# Side-chain substitutions in a minibinder against a hemerythrin-like protein

The binder covered a largely helical surface of a hemerythrin-like domain-containing protein from Rhodospirillales, where a patch of nonpolar side chains lay among acidic, basic and small polar ones. The design was a 64-residue minibinder that met this surface with two helices. All structures were computed rather than measured, so every effect on binding is a prediction.

Target sequence: MIEINFPPLDSDHRFLMAMLDELARAAREGADANLLEDQSLEVTASLESHFAKEERMLEECLDAKRGQHMARHAELLDSMSAMNGAVLSALGPVGAYERVMSFANELALEVAAFDLEAAPGILALQKS

Starting binder sequence: NPLTPLEKDNFAFLSLRYNISVKYLDRAIKDAEKNGPTERTEELIERHTGMIEEATEQMEELLQ

Here is the predicted structure of the unmutated complex.
């Protein structure tokens, strides 16, 4: 049996937010550009994989807003990719921290919208 | 049982998550060994140990 929240989307969400928190703190602490780049690439790869999973869920439940979510995912990935190590290093510790936290807030809004809008259709997917 | 496409996508995410958390845990442990444990390194070790355990449990559930 495959359950909608199995593994729970909250678990995915916690991981992604923890990664962003770690990137923001590394930036605030003055980590070098190479560490910031490495962490930024890992967040990007994680978001790509997570969004691919979500987009498959939306496809399987024929969600009417799938295209809207895909567009927001693409915008978030572009924004995340722009926060590379050179950009974060150039912003300085406080500016980089604020930039990463601003992105984290934008991501949290899309995650909340996904939970609200997609949950009924995902819960209707019942396989056992 | 073969994994469905969704289960494969979920497993791929969990595998990536696992590998990243192992890397970050190793970094925190080496930092604590070199510089002595701090509240920050203890937080990071606990965080990534928990993330590894959670990812492992979820991957095991997918393979049942």
């Amino acid at each position: 049996m495959i359950e909608i929240n199995f593994p729970p989307l909250d678990s995915d969400h916690r991981f992604l937010m923890a990664m962003l928190d770690e990137l923001a703190r590394a930036a605030r602490e003055g980590a070098d550009a190479n560490l910031l780049e490495d962490q930024s690439l890992e967040v990007t790869a994680s978001l790509e994989s997570h969004f691919a999973k979500e987009e498959r869920m939306l496809e399987e439940c024929l969600d009417a807003k799938r295209g809207q979510h895909m567009a927001r995912h693409a915008e978030l990935l572009d924004s995340m990719s722009a926060m590379n190590g050179a950009v974060l290093s150039a912003l300085g510790p406080v500016g980089a921290y604020e930039r990463v936290m601003s992105f984290a807030n934008e991501l949290a809004l899309e995650v909340a919208a996904f939970d609200l809008e997609a949950a009924p259709g995902i819960l209707a997917l019942q396989k056992s | 049982n073969p994994l469905t496409p969704l289960e494969k996508d979920n497993f791929a995410f969990l595998s990536l998550r696992y590998n990243i958390s192992v890397k970050y845990l190793d970094r925190a442990i080496k930092d604590a060994e070199k510089n002595g444990p701090t509240e920050r390194t203890e937080e990071l070790i606990e965080r990534h140990t928990g993330m590894i355990e959670e990812a492992t449990e979820q991957m095991e559930e997918l393979l049942q």

Each mutant was built on the running best and compared with it, beginning with the starting design.

## Ile20→Val

Binder Ile20, in the first helix, rested against target Phe15, Met19 and Glu42. Checked in silico, the valine mutant looked like a weaker binder and was dropped. Valine reached the same residues but is one carbon smaller, so it probably filled this partly nonpolar site less completely.

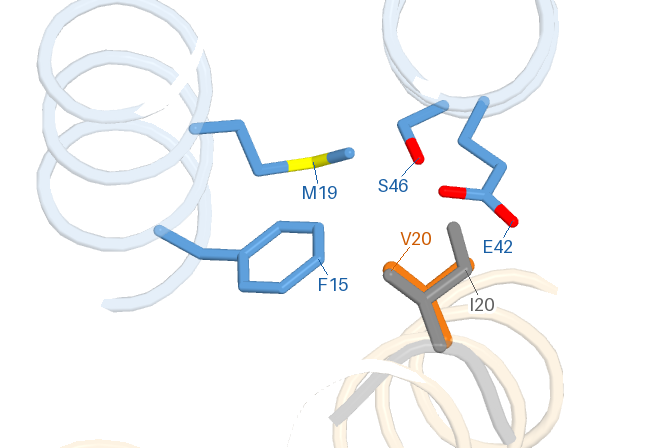
Ile20→Val beside target Phe15, Met19, Glu42 and Ser46, with the old side chain gray, the new one orange and target residues blue. The close-ups each come from a single predicted structure, whose polar contacts are dashed; the text goes by what most predictions agree on, which may be fewer bonds.

## Lys23→Gln

Binder Lys23, in the first helix, formed salt bridges with target Asp38 and Glu42. Per the model, binding fell with glutamine, and lysine was retained. Gln23 only grazed Glu42, and binder Tyr24 lost its hydrogen bond to that residue. Binder Arg27 picked up a salt bridge to Glu42, but apparently could not replace the missing charge.

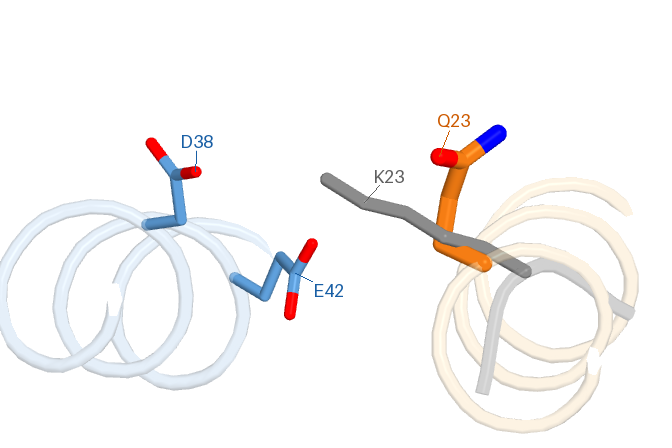
Lys23→Gln beside target Asp38 and Glu42.

## Glu7→Asp

Binder Glu7, early in the first helix, had no stable contact with the target. The expected effect of aspartate was to leave binding unchanged, and it was not adopted. Asp7 was equally detached, consistent with a position outside the interface.

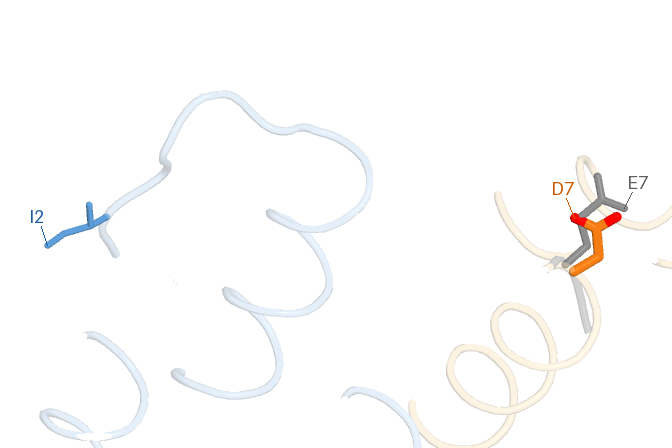
Glu7→Asp with target Ile2.

## Asn10→His and Arg47→Lys

Binder Asn10, in the first helix, hydrogen-bonded to target Lys53. Binder Arg47, in the second, lay against target Ala18 and paired with Asp21 and Glu22, close to the like-charged Arg25. The computed call for this mutant was no appreciable difference, so neither substitution was kept. His10 preserved the hydrogen bond and added contact with target Pro8, while Lys47 kept both salt bridges but left Ala18. Each replacement appeared to do much the same job as its predecessor.

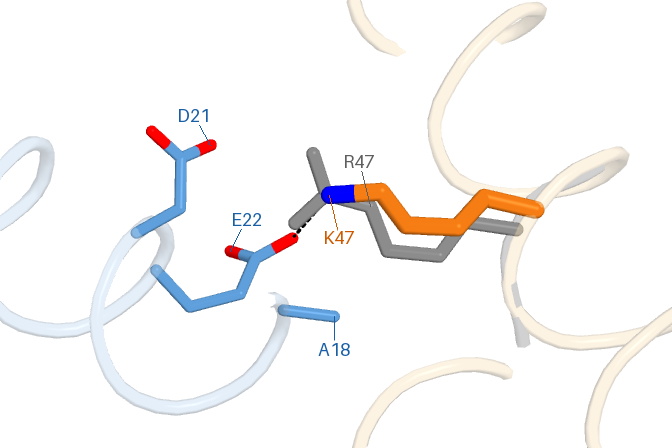
Arg47→Lys beside target Ala18, Asp21 and Glu22.

## Arg47→Asp

This substitution reversed the charge of binder Arg47, the partner of target Asp21 and Glu22. Following it, the binder was predicted to bind about as strongly as before, and arginine stayed. Asp47 made no lasting target contact. The salt bridges therefore seemed to contribute little net benefit, perhaps because the nearby target Arg25 offset them.

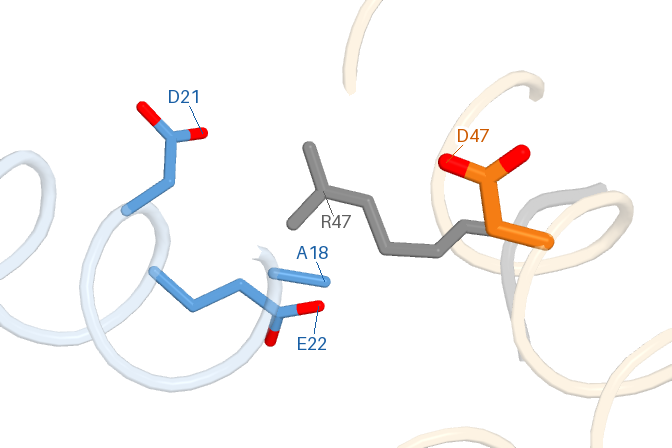
Arg47→Asp beside target Ala18, Asp21 and Glu22.

## Ser21→His and Arg47→Lys

Binder Ser21, in the first helix, only brushed target Phe15, while Arg47 bridged to target Asp21 and Glu22. The double mutant was modelled as likely much looser than the running best and was discarded. His21 pressed against Phe15, Lys47 paired with Glu22 alone, and binder His48 lost its hydrogen bond to Glu22. Because Lys47 had been tolerated in another pairing, crowding by histidine was the likelier cause, although His21 was never tested alone.

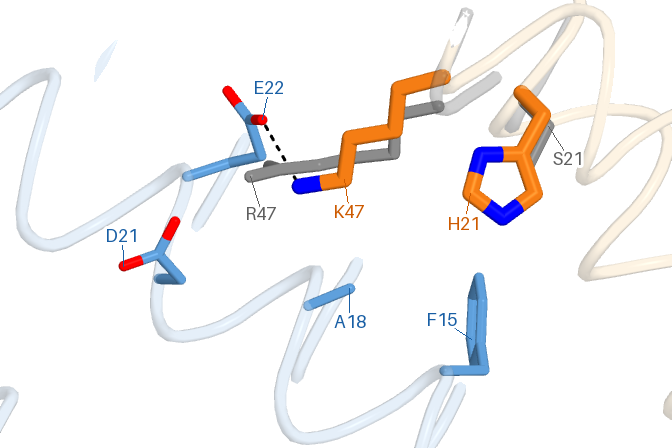
Ser21→His and Arg47→Lys beside target Phe15, Ala18, Asp21 and Glu22.

## His48→Ile and Glu61→Asp

In the binder's second helix, His48 hydrogen-bonded to target Glu22, and Glu61 had no regular partner on the target. In silico, the pair of substitutions looked like an even trade and was not carried forward. Neither new side chain engaged the target. The hydrogen bond appeared dispensable, though gains elsewhere, including a salt bridge from binder Arg17 to target Asp12, may have masked its loss.

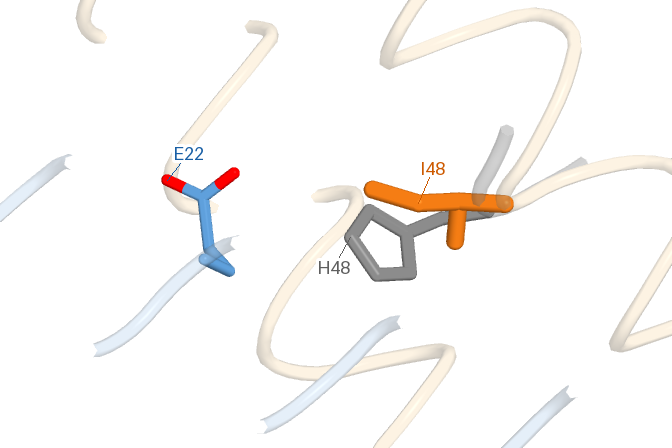
His48→Ile beside target Glu22.

## Pro5→Val

Binder Pro5, at the start of the first helix, lay against target Arg56. Modelled binding moved downward with valine, so proline remained. Val5 still touched Arg56, but binder Asp9 no longer packed against it. Proline often suits the first turn of a helix, and its rigidity may have held this end of the binder in position.

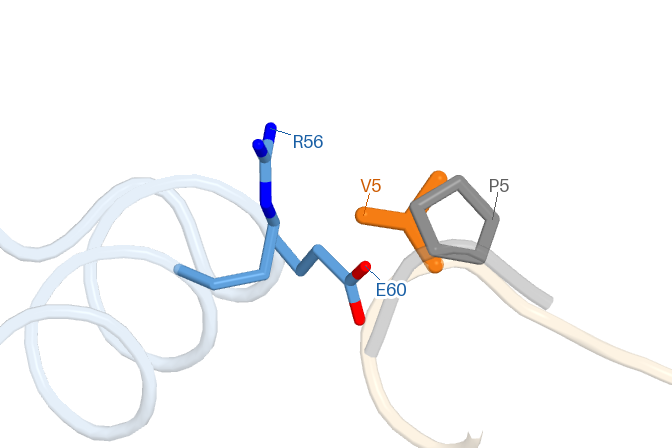
Pro5→Val beside target Arg56 and Glu60.

## Leu14→Phe and Lys23→His

Binder Leu14, in the first helix, had no consistent target contact, whereas Lys23 paired with target Asp38 and Glu42. Together, the substitutions were expected to weaken binding, and both were dropped. Phe14 only skimmed target Ser11 and Asp12. The mostly neutral His23 formed no salt bridge, and binder Tyr24 again lost its hydrogen bond to Glu42. The resemblance to Gln23 pointed to the lost charge, without excluding a cost from Phe14.

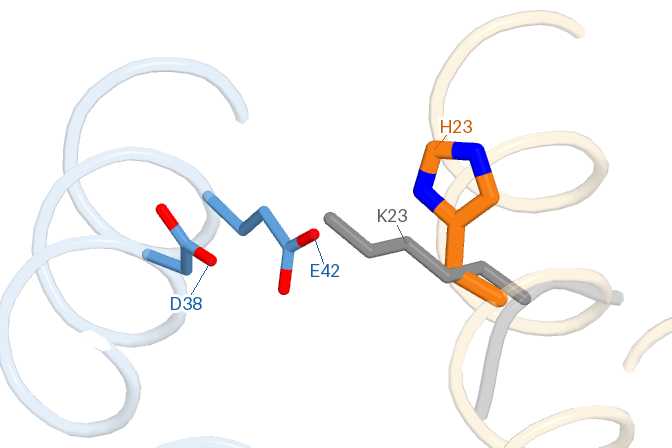
Lys23→His beside target Asp38 and Glu42.

## Arg40→Tyr

Binder Arg40, in the second helix, lay against target Arg25, bringing positive charges together. The predicted call for tyrosine was better, and this mutant became the running best. Tyr40 kept the contact with a neutral ring, which plausibly relieved repulsion. The gain came despite the loss of salt bridges from binder Lys23 to target Asp38 and from binder Glu43 to target Arg25.

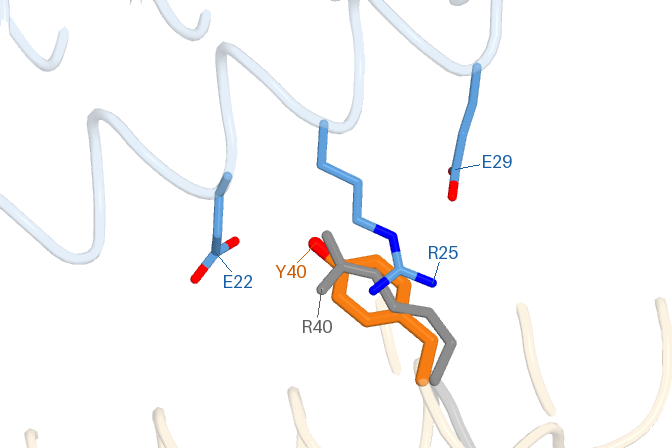
Arg40→Tyr beside target Glu22, Arg25 and Glu29.

## Phe13→Gly and Tyr40→Pro

Binder Phe13, in the first helix, nestled among target Asp12, Ser46, Ser49 and His50, and Tyr40 covered target Arg25. Following both substitutions, the binder was predicted to bind more weakly, and the running best stood. Gly13 retained only marginal contact with Ser49, and Pro40 lost hold of the target. Either missing ring could have accounted for the decline, as could the tendency of glycine and proline to destabilize helices.

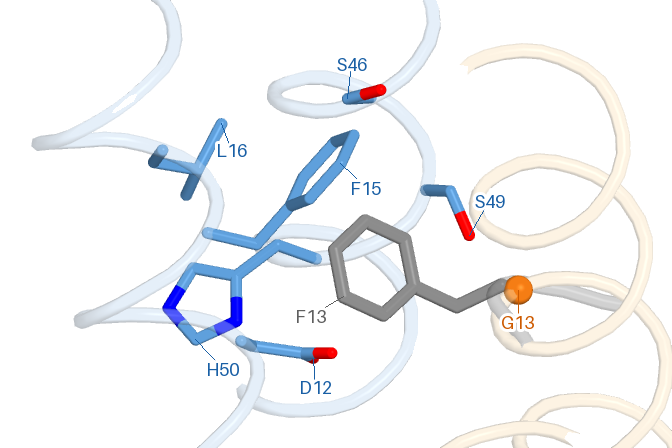
Phe13→Gly beside target Asp12, Phe15, Leu16, Ser46, Ser49 and His50.

## Thr4→Ser and Met51→Phe

Binder Thr4 sat in a loop without sustained target contact, and Met51, in the second helix, leaned on target Phe15. The mutant was computed as likely tighter than the running best, and both substitutions were carried forward. Ser4 stayed off the target, whereas Phe51 touched target Ala18 as well as Phe15, and binder His48 settled against target Glu22. Broader nonpolar coverage by the ring was a reasonable explanation, but neither substitution was isolated.

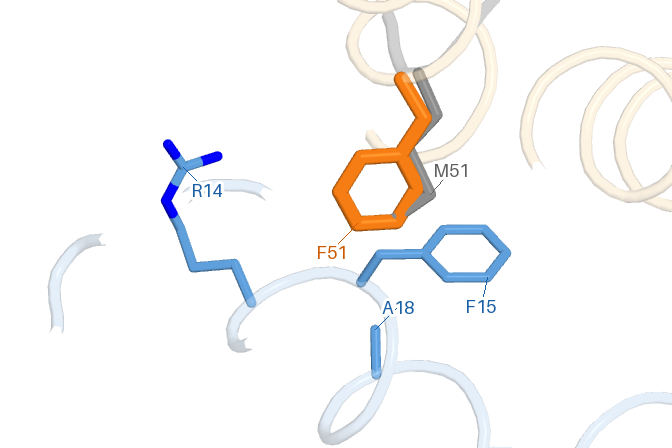
Met51→Phe beside target Arg14, Phe15 and Ala18.

## Arg17→Met

Binder Arg17, in the first helix, lay along target Phe15, hydrogen-bonded to Ser11 and formed a salt bridge with Asp12. Checked in silico, methionine looked like an upgrade and joined the running best. Met17 gave up both polar interactions and kept only Phe15, while binder Phe13 regained contact with Phe15 and a backbone hydrogen bond to target Ser49. A flexible, uncharged chain probably suited this aromatic surface better than a charge that is costly to strip of water.

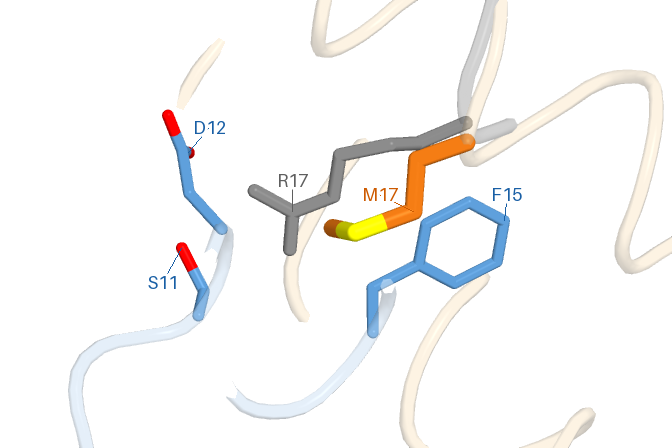
Arg17→Met beside target Ser11, Asp12 and Phe15.

## Arg47→Tyr

Binder Arg47 still touched target Ala18 and paired with Asp21 and Glu22. Per the model, binding fell sharply with tyrosine, which was rejected. Tyr47 lay on target Phe15 and Ala18, and binder Phe13 lost its contacts with target Phe15 and Leu16 and its backbone hydrogen bond to Ser49. Aspartate had earlier removed the same salt bridges without evident cost, so the likelier problem was a bulky ring intruding on an already occupied patch.

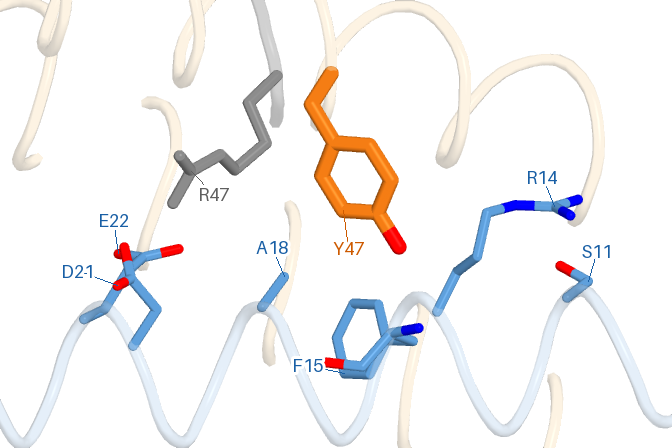
Arg47→Tyr beside target Ser11, Arg14, Phe15, Ala18, Asp21 and Glu22.

## Leu16→Met

Binder Leu16, in the first helix, now made only glancing contact with target Ala45, Ser46 and Ser49. Methionine was expected to leave binding about the same and was not retained. Met16 sat more firmly on Ala45 and Ser46, but binder Phe13 lost touch with the target's own Leu16, so the changes may have cancelled.

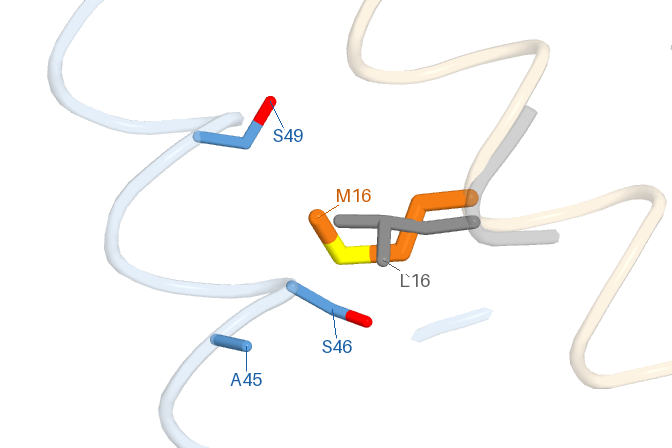
Binder Leu16→Met beside target Ala45, Ser46 and Ser49.

## Ala12→Arg

Binder Ala12, in the first helix, scarcely reached target Ser49. The modelled call for arginine was no real difference, and alanine stayed. Arg12 made the same faint contact, suggesting that its extra length extended into solvent.

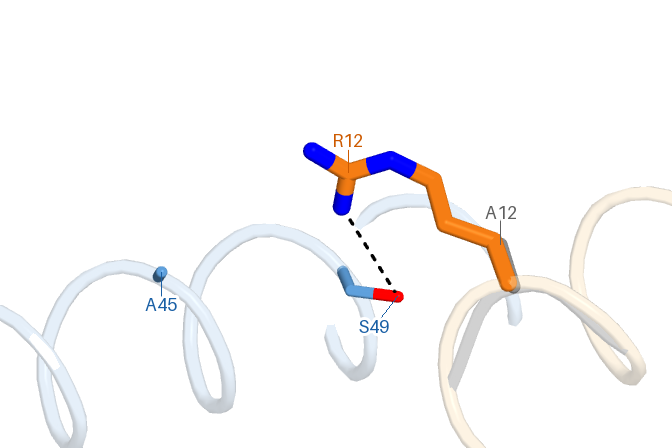
Ala12→Arg beside target Ala45 and Ser49.

## Leu44→Lys

Binder Leu44, in the second helix, rested on target Glu22. Following the change to lysine, the binder was predicted to bind about as well as before, and leucine was kept. Lys44 touched Glu22 without forming a salt bridge, so its hydrocarbon stem probably just stood in for leucine.

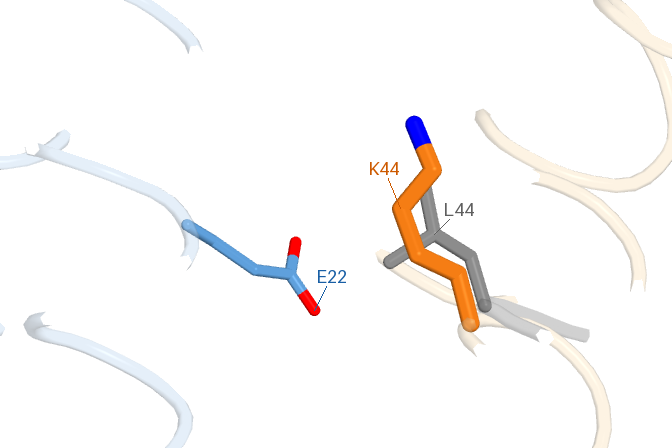
Leu44→Lys beside target Glu22.

## Asp9→Leu and Tyr40→Arg

Binder Asp9, in the first helix, touched target Lys53 and formed a salt bridge with Arg56, while Tyr40 lay on target Arg25. The mutant was computed as likely on par with the running best and was not adopted. Leu9 exchanged the salt bridge for packing across target Ala52, Lys53 and Arg56, and Arg40 restored the like-charge pairing. Since that reversed an earlier gain, leucine may have compensated, but it was not tested alone.

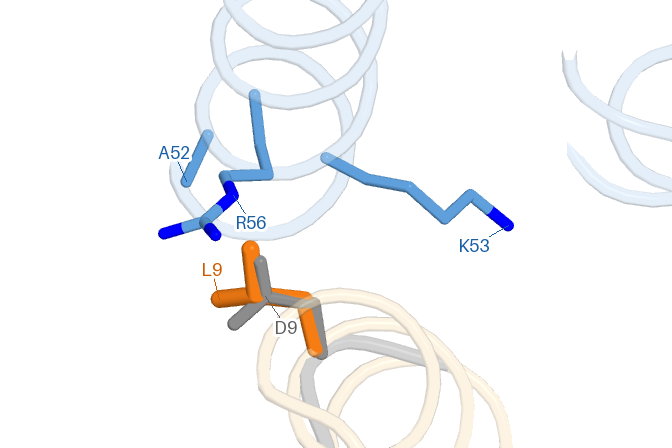
Asp9→Leu beside target Ala52, Lys53 and Arg56.

## The resulting design

The best design overall carried Thr4→Ser, Arg17→Met, Arg40→Tyr and Met51→Phe. It was predicted to bind far better than the starting design, with a confidently modelled interface.

Final binder sequence: NPLSPLEKDNFAFLSLMYNISVKYLDRAIKDAEKNGPTEYTEELIERHTGFIEEATEQMEELLQ

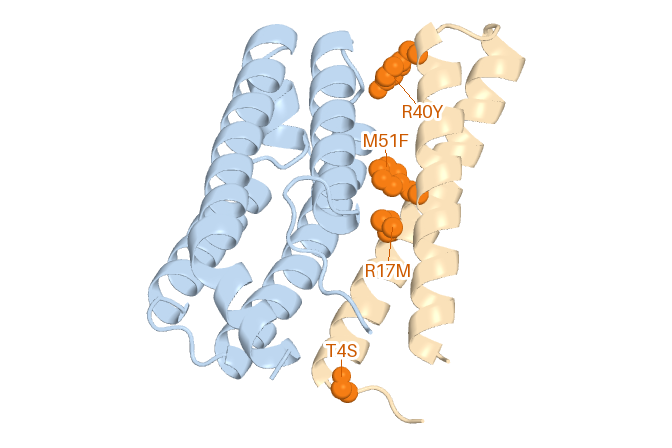
The final complex, with the target pale blue, the binder pale orange and the side chains that differ from the start as orange spheres.

## What the predictions favor on this target

The predictions favored close nonpolar coverage of target Phe15 and its neighbors by binder Phe13, Met17, Ile20 and Phe51. Methionine was preferred to arginine at position 17 and isoleucine to valine at 20, while the evidence for the rings at 13 and 51 came only from double mutants. The patch seemed to have little spare room, as the largest predicted losses accompanied a new ring against Phe15 from binder position 21 or 47.

Around this core, the models favored a positive binder Lys23 facing target Glu42, supported by binder Tyr24, and a neutral aromatic at binder position 40 facing target Arg25. Binder Pro5 was preferred to valine beside target Arg56, where binder Leu6, Asp9 and Asn10 completed the contact with the Lys53–Met57 stretch. Binder positions 7, 12, 16 and 44 tolerated the replacements tried, and position 47 accepted either charge but not tyrosine.

The changes to avoid, by these predictions, were shrinking the core side chains, crowding target Phe15, removing the positive charge at binder position 23 and placing a like charge against target Arg25.